# Fitting a minibinder to a bacterial SHOCT domain-containing protein

A serine at the start of a helix, with both its hydroxyl and its backbone available for hydrogen bonding, was the most distinctive residue of this site on a bacterial SHOCT domain-containing protein. Nearby lay arginines and a proline-rich loop. The structures and outcomes described here all came from computational prediction, and none was measured in a laboratory.

Target sequence: MKKIIFLVPAFFFFSACSSMSPIQKESESSSHFDGAVYEGKDFYISDEEIQGERYRIFHQASTGFSGTSGIRRSATKRANDFCRKQAHNKKMLTVSEHTAAPPYIFGNFPRIEIIFVCIDKEETLTAIAVADKYDRLTKIKDLLDSGVLNQKEFEIEKKKILAEK

Starting binder, 78 residues: DEKIIKLIEKMLEKLEKIYIFYKSIILNYIDYYKKKYPDYLGYENPKIYAGYVSLDILDQLYYIPKFFLEKIIIILKQ

Folding the sequences together gives this model.
């Protein structure tokens, strides 16, 4: 039985994560940041184009030394796993991020809240295909920036759009 | 204590210049590897992730001393 030993490398990274909230519908939950002033690096697909139920996840680091990178990585992975459990082809798409502002001292721990939707990547690409060319290029750029598409997938879709008459 | 305040303000200026300099180096590192590894999804590439961790460390090295120096100035002006 090697499963306990196999977890040792992951344990080093788990020590950087303290607590993560359950994923809840945005409409049935409140922000942990009421009154917060700091936002980290944020990206979104246009609010007008984002369809689906919005979900909230909150994550707080146990120490100030790690900043927001680890908790963003962990929260994003959990959100994406949540979407894949809804339907096998769904993926999380970040609507907004809200992070605690440094310095992370005197109980001001790094914190992140992500509002996200679960999208069907293939269904979304199909819907984009019927829009005009300019809008389609803009939408796939947003999907690249949000991580729904990787660079290779983006170049493939871009070629498809530009090849159309 | 006005001379002490001016000394602290000069320290803050130097701290900010050092911060901007190293921040630009880290951002260029991140940008280079984001272009080099186009299959990356979010923070999953170890080199890109290390860049973001380095930026978090730099932020703490800057914002912590900045916070205390600014508080000292406020106290000295009262």
């Amino acid at each position: 039985m090697k499963k306990i030993i196999f977890l040792v490398p992951a344990f080093f990274f788990f020590s950087a994560c303290s607590s993560m909230s359950p994923i809840q519908k945005e409409s049935e939950s409140s922000s942990h940041f009421d009154g917060a002033v700091y936002e980290g690096k944020d990206f979104y697909i246009s609010d007008e184009e984002i369809q689906g139920e919005r979900y909230r996840i909150f994550h707080q680091a146990s120490t100030g030394f790690s900043g927001t990178s680890g908790i963003r990585r962990s929260a994003t992975k959990r959100a994406n796993d949540f979407c894949r459990k809804q339907a096998h082809n769904k993926k999380m798409l970040t609507v907004s991020e809200h992070t605690a502002a440094p310095p992370y001292i005197f109980g001001n721990f790094p914190r992140i809240e992500i509002i996200f939707v679960c999208i069907d990547k293939e269904e979304t690409l199909t819907a984009i295909a019927v829009a005009d060319k300019y809008d389609r290029l803009t939408k796939i750029k947003d999907l690249l920036d949000s991580g729904v598409l990787n660079q290779k997938e983006f170049e493939i879709e871009k070629k498809k759009i530009l090849a159309e008459k | 204590d006005e001379k002490i305040i001016k000394l602290i303000e000069k320290m803050l200026e130097k701290l900010e210049k050092i911060y901007i300099f190293y921040k630009s180096i880290i951002l260029n590192y991140i940008d280079y590897y984001k272009k080099k590894y186009p299959d990356y999804l979010g923070y999953e590439n170890p080199k890109i992730y290390a860049g973001y961790v380095s930026l978090d460390i730099l932020d703490q090295l800057y914002y912590i001393p900045k916070f205390f120096l600014e508080k000292i100035i406020i106290i000295l002006k009262q």

The binder approached mainly through its second helix and the loop before it. Each step mutated the current lead, the best design up to that point, and was compared with it. Mutated positions always belong to the binder.

## Step 1: Positions 56 and 63

The mutations were D to E at position 56 and Y to F at position 63. D56 had rested on target G67 and hydrogen-bonded to the backbone of T68 and S69 and to the S69 side chain. Y63 had lain against target P102 and P103.

Predicted binding was far weaker, and the starting design remained the lead. No reliable pose emerged. Aspartate suits the exposed backbone amides at the start of a helix, and the longer glutamate may have overshot them, although the two mutations were not separated here.

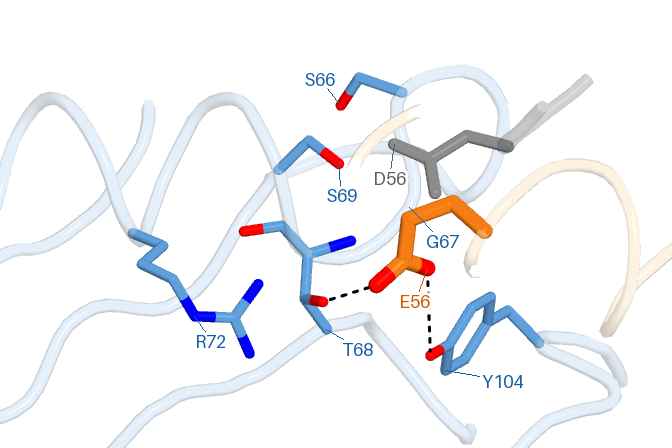
D to E at position 56 near target G67, T68, S69 and R72, with the old side chain gray, the new one orange and the target blue. Throughout, dashed lines are the polar contacts of just the one model drawn; the text counts only contacts that most of the models share.

## Step 2: Positions 27 and 64

This step changed L to F at position 27 and I to E at position 64. L27, in the first helix, had no consistent target contact, while I64 only grazed target P103 and I105.

The pair was predicted to be strongly deleterious and was dropped. The model could not place the binder with confidence. A charge beside a nonpolar loop could have been costly, as could a bulky ring within the binder's own fold.

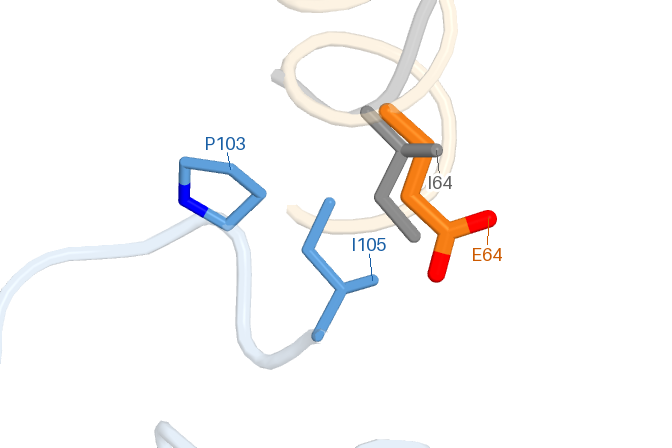
I to E at position 64, overlaid on the earlier design's pose beside target P103 and I105.

## Step 3: Positions 49 and 64

Next came Y to F at position 49 and I to T at position 64, both in the second helix. Y49 had leaned on target S69 and R73, and I64 had brushed P103 and I105.

The variant scored above the current lead and replaced it. F49 kept the same partners, suggesting that the hydroxyl was dispensable, and the smaller T64 settled against P103. Binder Y43 left target R72 for T76 and K77, binder Y52 gained contact with R72, and binder Q60 lost its hydrogen bond to the backbone of target Y104. Either mutation could have prompted this adjustment.

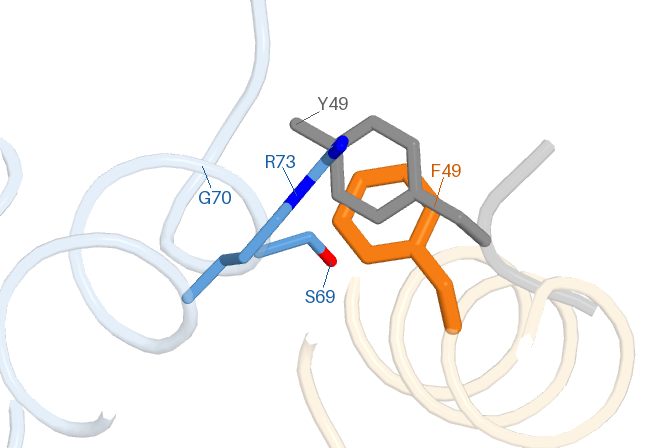
Y to F at position 49 beside target S69, G70 and R73.

## Step 4: Positions 44 and 52

The mutations were E to D at position 44 and Y to W at position 52. E44, in the loop, had no regular partner on the target. Y52 had touched target F43 and R72 and hydrogen-bonded to S69 through the backbone.

Together they were expected to enhance affinity, and both were carried forward. D44 remained out of contact, while W52 kept the bond to S69 and lay against R72 and R73. A broad indole ring is a good partner for arginine side chains, which made it the likelier contributor.

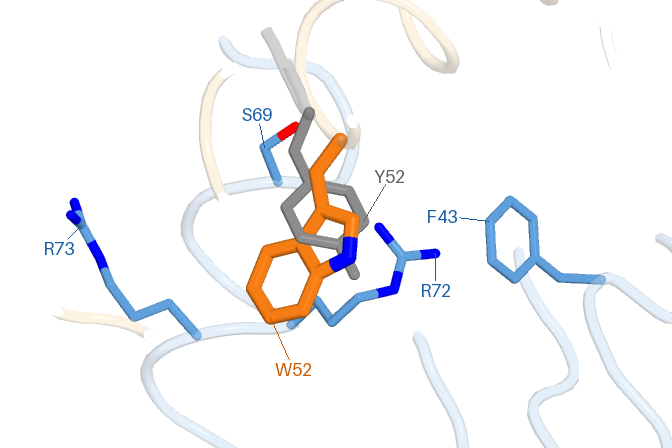
Y to W at position 52 among target F43, S69, R72 and R73.

## Step 5: Positions 41 and 42

In the loop, L to D at position 41 was combined with G to A at position 42. L41 had rested against target N80, and G42 had made no lasting contact.

Predicted binding was stronger, so this variant became the current lead. D41 hydrogen-bonded to target N80 and formed a salt bridge with R84. Binder W52 also gained packing against target S69, while binder P38 lost a backbone hydrogen bond to target K91. A carboxylate plausibly matched this polar, positive patch better than leucine, though A42 may have helped by stiffening the loop without touching the target.

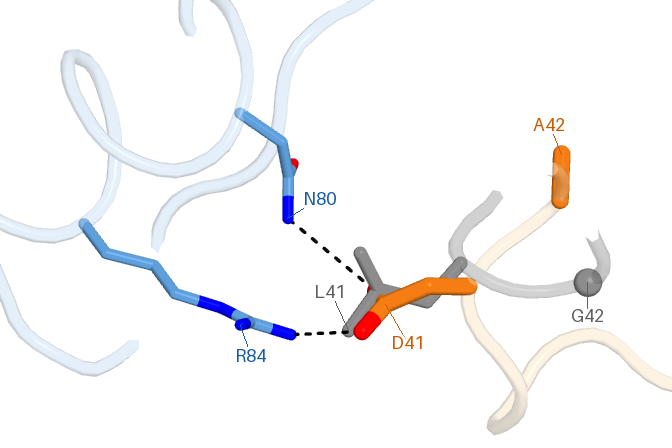
L to D at position 41 and G to A at position 42, with target N80 and R84.

## Step 6: Positions 16 and 54

This step introduced E to K at position 16, in the first helix, and S to T at position 54, in the second. Neither original residue engaged the target.

The pair was predicted to be neutral and was not kept. Both new side chains stayed off the interface, which probably explained why even a charge reversal mattered so little.

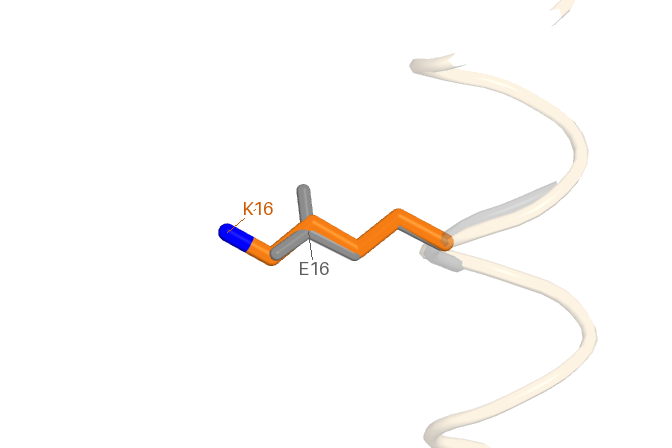
E to K at position 16, with the old binder overlaid on the new pose and no target residue nearby.

## Step 7: Positions 20 and 33

The first helix received I to N at position 20 and Y to Q at position 33. Neither site had a steady target partner.

The variant scored level with the current lead, which stayed in place. N20 and Q33 formed no contacts with the target, and the design appeared to tolerate polar amides at both sites.

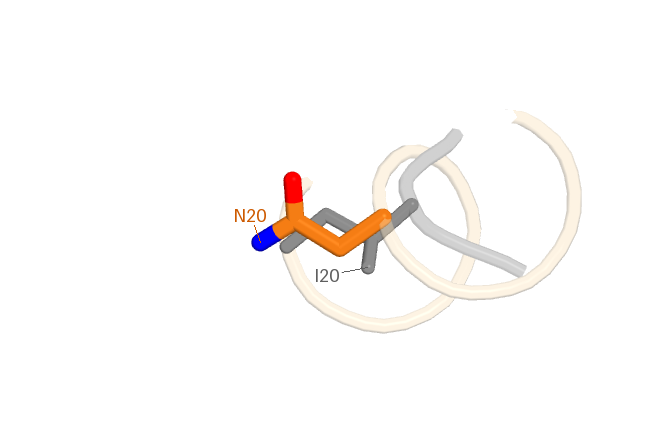
I to N at position 20, with no target residue close enough to draw.

## Step 8: Positions 20 and 65

Here I to N at position 20 was paired with P to A at position 65. Like I20, P65 in the second helix lacked regular target contact.

These mutations were expected to reduce affinity and were discarded. Neither new residue reached the target, yet binder W52 and V53 lost their backbone hydrogen bonds to target S69. Binder P38 left target L125, while binder Q60 gained contact with target Y104. Since N20 had been tolerated in step 7, suspicion fell on removing the proline, which may have shaped the binding helix.

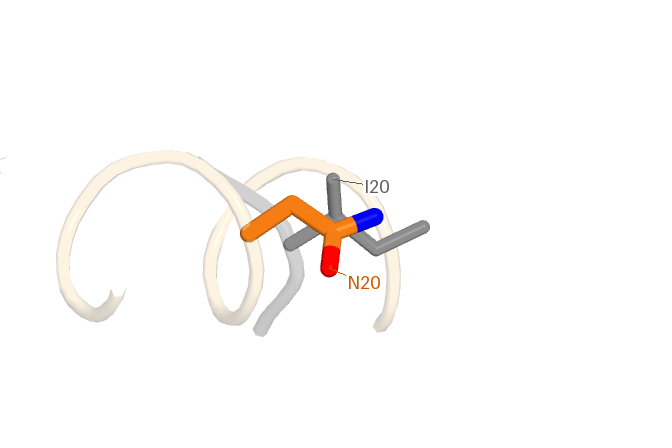
I to N at position 20, shown without target residues because none lies close.

## Step 9: Positions 33 and 54

Y to Q at position 33 was now combined with S to T at position 54, both at sites without steady target contact.

Predicted binding was essentially unchanged, and the lead was retained. The replacements again stayed clear of the target, in keeping with steps 6 and 7.

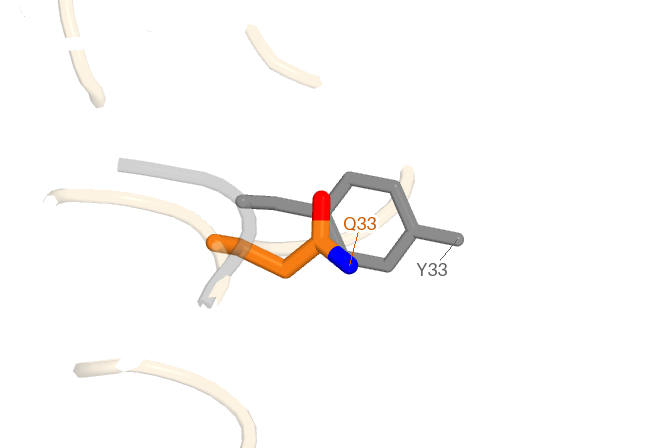
Y to Q at position 33, with no target residue in range.

## Step 10: Positions 22 and 33

The mutations were Y to L at position 22 and Y to Q at position 33. Neither of these first-helix tyrosines had engaged the target.

The result was predicted to be neutral, leaving the lead as it was. L22 and Q33 gained no partners, so neither ring seemed necessary for the modelled interface.

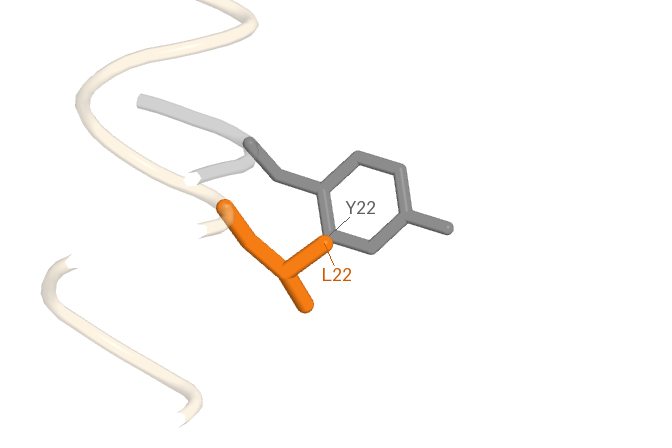
Y to L at position 22, with no target residue nearby.

## Step 11: Positions 54 and 57

In the second helix, S to T at position 54 accompanied I to F at position 57. Both sites were close in sequence to D56 but had no stable target contact.

The variant scored about the same as the current lead and was set aside. Even the larger F57 found no partner, probably because this side of the helix did not face the target.

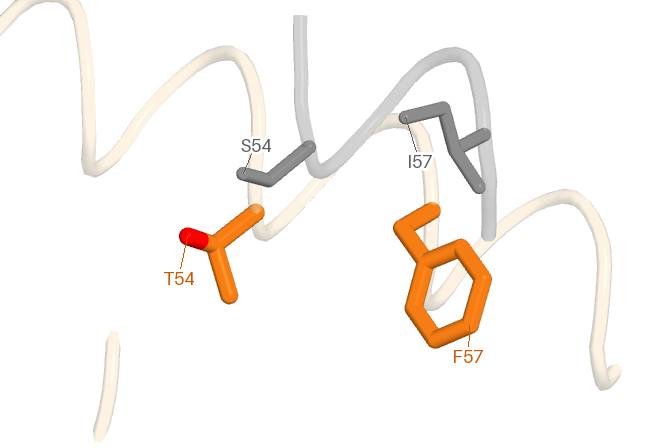
S to T at position 54 and I to F at position 57, with no target residue close enough to draw.

## Step 12: Positions 52 and 64

This step made W to Y at position 52 and T to V at position 64. W52 had covered target S69, R72 and R73, with a backbone hydrogen bond to S69. T64 had touched target P103.

Predicted binding was weaker, and the lead stood. V64 still met P103, but Y52 retained only the backbone bond, and the pose shifted. Binder Y43 moved onto target S69 and R72. Meanwhile binder D41 lost its salt bridge to target R84, binder K23 its hydrogen bond to target F43, and binder P38 its contact with target L125. The smaller ring may have anchored the helix less well, though valine could have contributed.

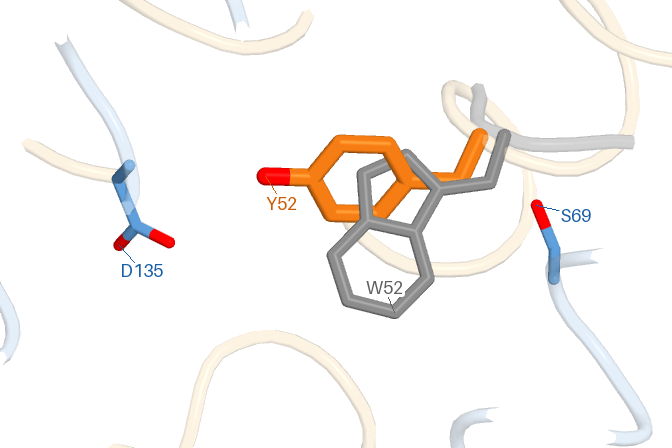
W to Y at position 52, with the old binder overlaid on the new pose and target S69 and D135 drawn.

## Step 13: Positions 33 and 57

Y to Q at position 33 was tested with I to F at position 57. Neither original side chain had a consistent target partner.

No appreciable change in affinity was expected, and neither mutation was adopted. Both residues remained outside the interface, as in their earlier pairings.

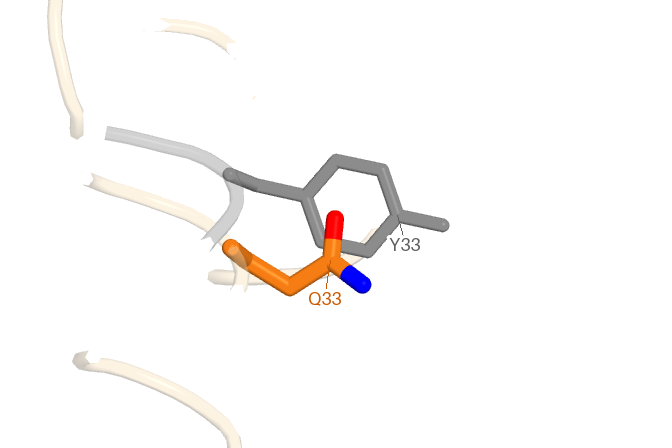
Y to Q at position 33, too far from the target for any of its residues to be drawn.

## Step 14: Positions 59 and 64

The mutations were D to Q at position 59 and T to M at position 64. D59 had formed a salt bridge with target K41 and touched P102, while T64 had sat against P103.

The variant scored far below the current lead and was rejected. Q59 lay against target F43 and P102 but lacked the salt bridge, and M64 still touched P103. Losing the charge pair was a plausible cost, and the long methionine may have fitted poorly beside the rigid prolines.

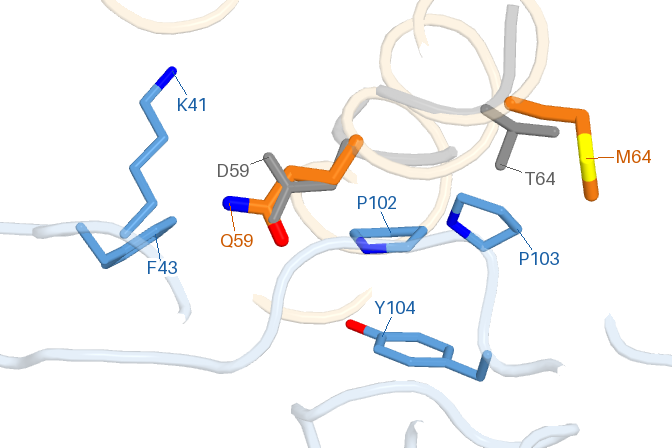
D to Q at position 59 and T to M at position 64 near target K41, F43, P102 and P103.

## Step 15: Positions 23 and 63

Next were K to R at position 23 and Y to F at position 63. K23, in the first helix, had touched target F43 and hydrogen-bonded to its backbone. Y63 had packed against target K41, A101 and P102.

This combination was predicted to be neutral, so the lead was unchanged. R23 kept the hydrogen bond without the packing, and F63 kept all the tyrosine's partners. Binder D41 gained a salt bridge with target K91, while binder P38 left target L125. The ring at position 63 seemed to matter more than its hydroxyl, pointing to E56 as the likelier problem in step 1.

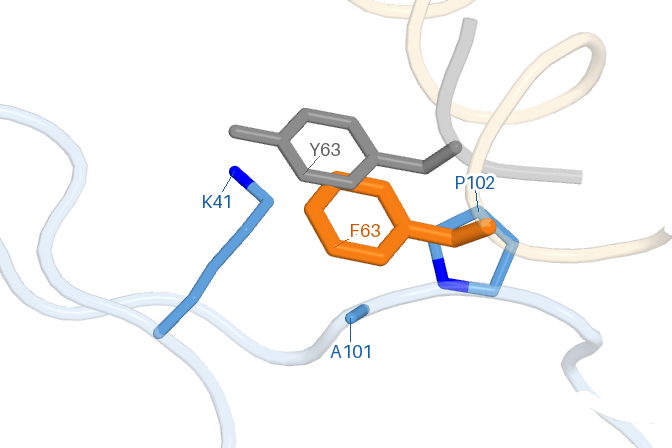
Y to F at position 63 beside target K41, A101 and P102.

## Step 16: Positions 59 and 63

D to Q at position 59 was paired with Y to F at position 63. Both original residues had contacted target K41 and P102, with D59 supplying the salt bridge and Y63 also touching A101.

The pair was predicted to be deleterious and was not carried forward. Q59 packed against target F43 and P102 and hydrogen-bonded to T99, but neither new residue held K41. Binder D56 also lost its packing on target T68 and its hydrogen bond to the S69 side chain. Because F63 had been tolerated in step 15, the missing charge at position 59 was the more likely cause. The larger drop in step 14 hinted at an added cost from M64.

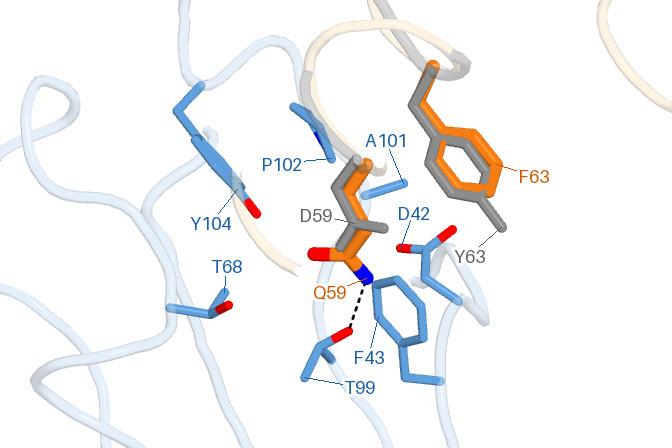
Y to F at position 63 and D to Q at position 59 near target F43, T99, A101 and P102.

## Step 17: Positions 16 and 52

The mutations were E to K at position 16 and W to Y at position 52. E16 had been out of contact, whereas W52 had spanned target S69, R72 and R73.

Expected affinity was reduced, and the lead was kept. K16 stayed off the interface. Y52 held the backbone bond to S69 and touched target F43 and R72 but not R73, and the pose shifted. Binder Y43 left target K77 and N80 for R72, while binder D44 paired with K77. With K16 tolerated in step 6, this result joined steps 4 and 12 in favoring tryptophan.

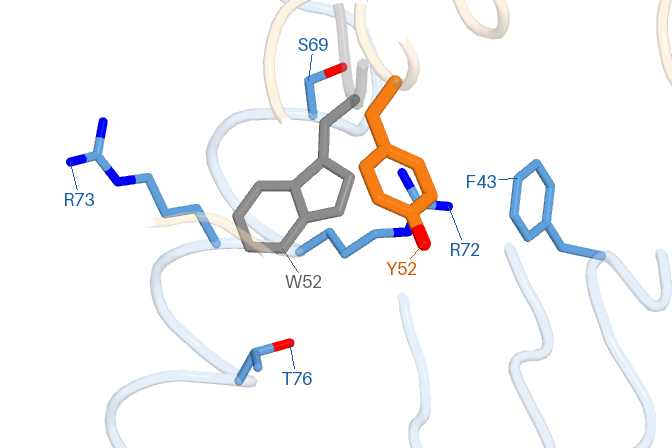
W to Y at position 52 among target F43, S69, R72, R73 and T76.

## The resulting design

The best design overall came from step 5. It carried D41, A42, D44, F49, W52 and T64, scored far above the starting binder and had a confidently predicted interface.

Final sequence: DEKIIKLIEKMLEKLEKIYIFYKSIILNYIDYYKKKYPDYDAYDNPKIFAGWVSLDILDQLYYTPKFFLEKIIIILKQ

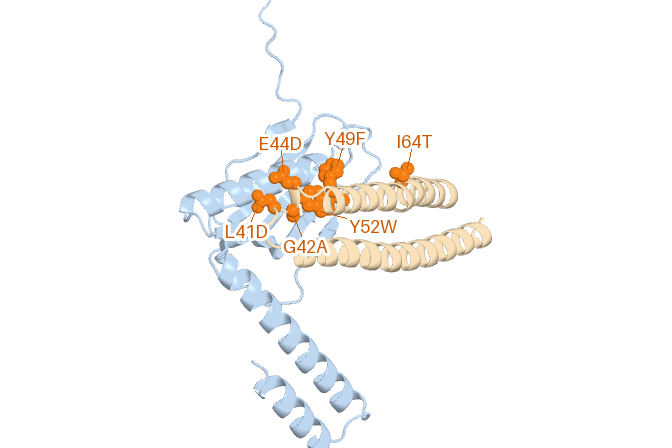
The final complex, with the target pale blue, the binder pale orange and side chains that differ from the start shown as orange spheres.

## What this target wants from a binder

At the start of the target helix, the predictions favored a short carboxylate at binder position 56 to meet T68 and S69, and tryptophan at 52 to cover R72 and R73, with phenylalanine at 49 alongside. Farther along that helix, binder Y43 lay across target R73, T76, K77 and N80, and aspartate at binder position 41 suited N80 and R84.

Toward the proline-rich loop, they favored aspartate at binder position 59 for target K41, an aromatic ring at 63 for A101 and P102, and a small threonine at 64 beside P103, which binder F67 also touched. Either lysine or arginine at binder position 23 could reach the backbone of target F43.

The changes to avoid were lengthening binder D56, neutralizing D59, shrinking W52, replacing P65, and placing a long or charged side chain at 64. The substitutions tried at binder positions 16, 20, 22, 33, 54 and 57 appeared to offer little. Because mutations were always made in pairs, these individual preferences remained inferences from predicted binding.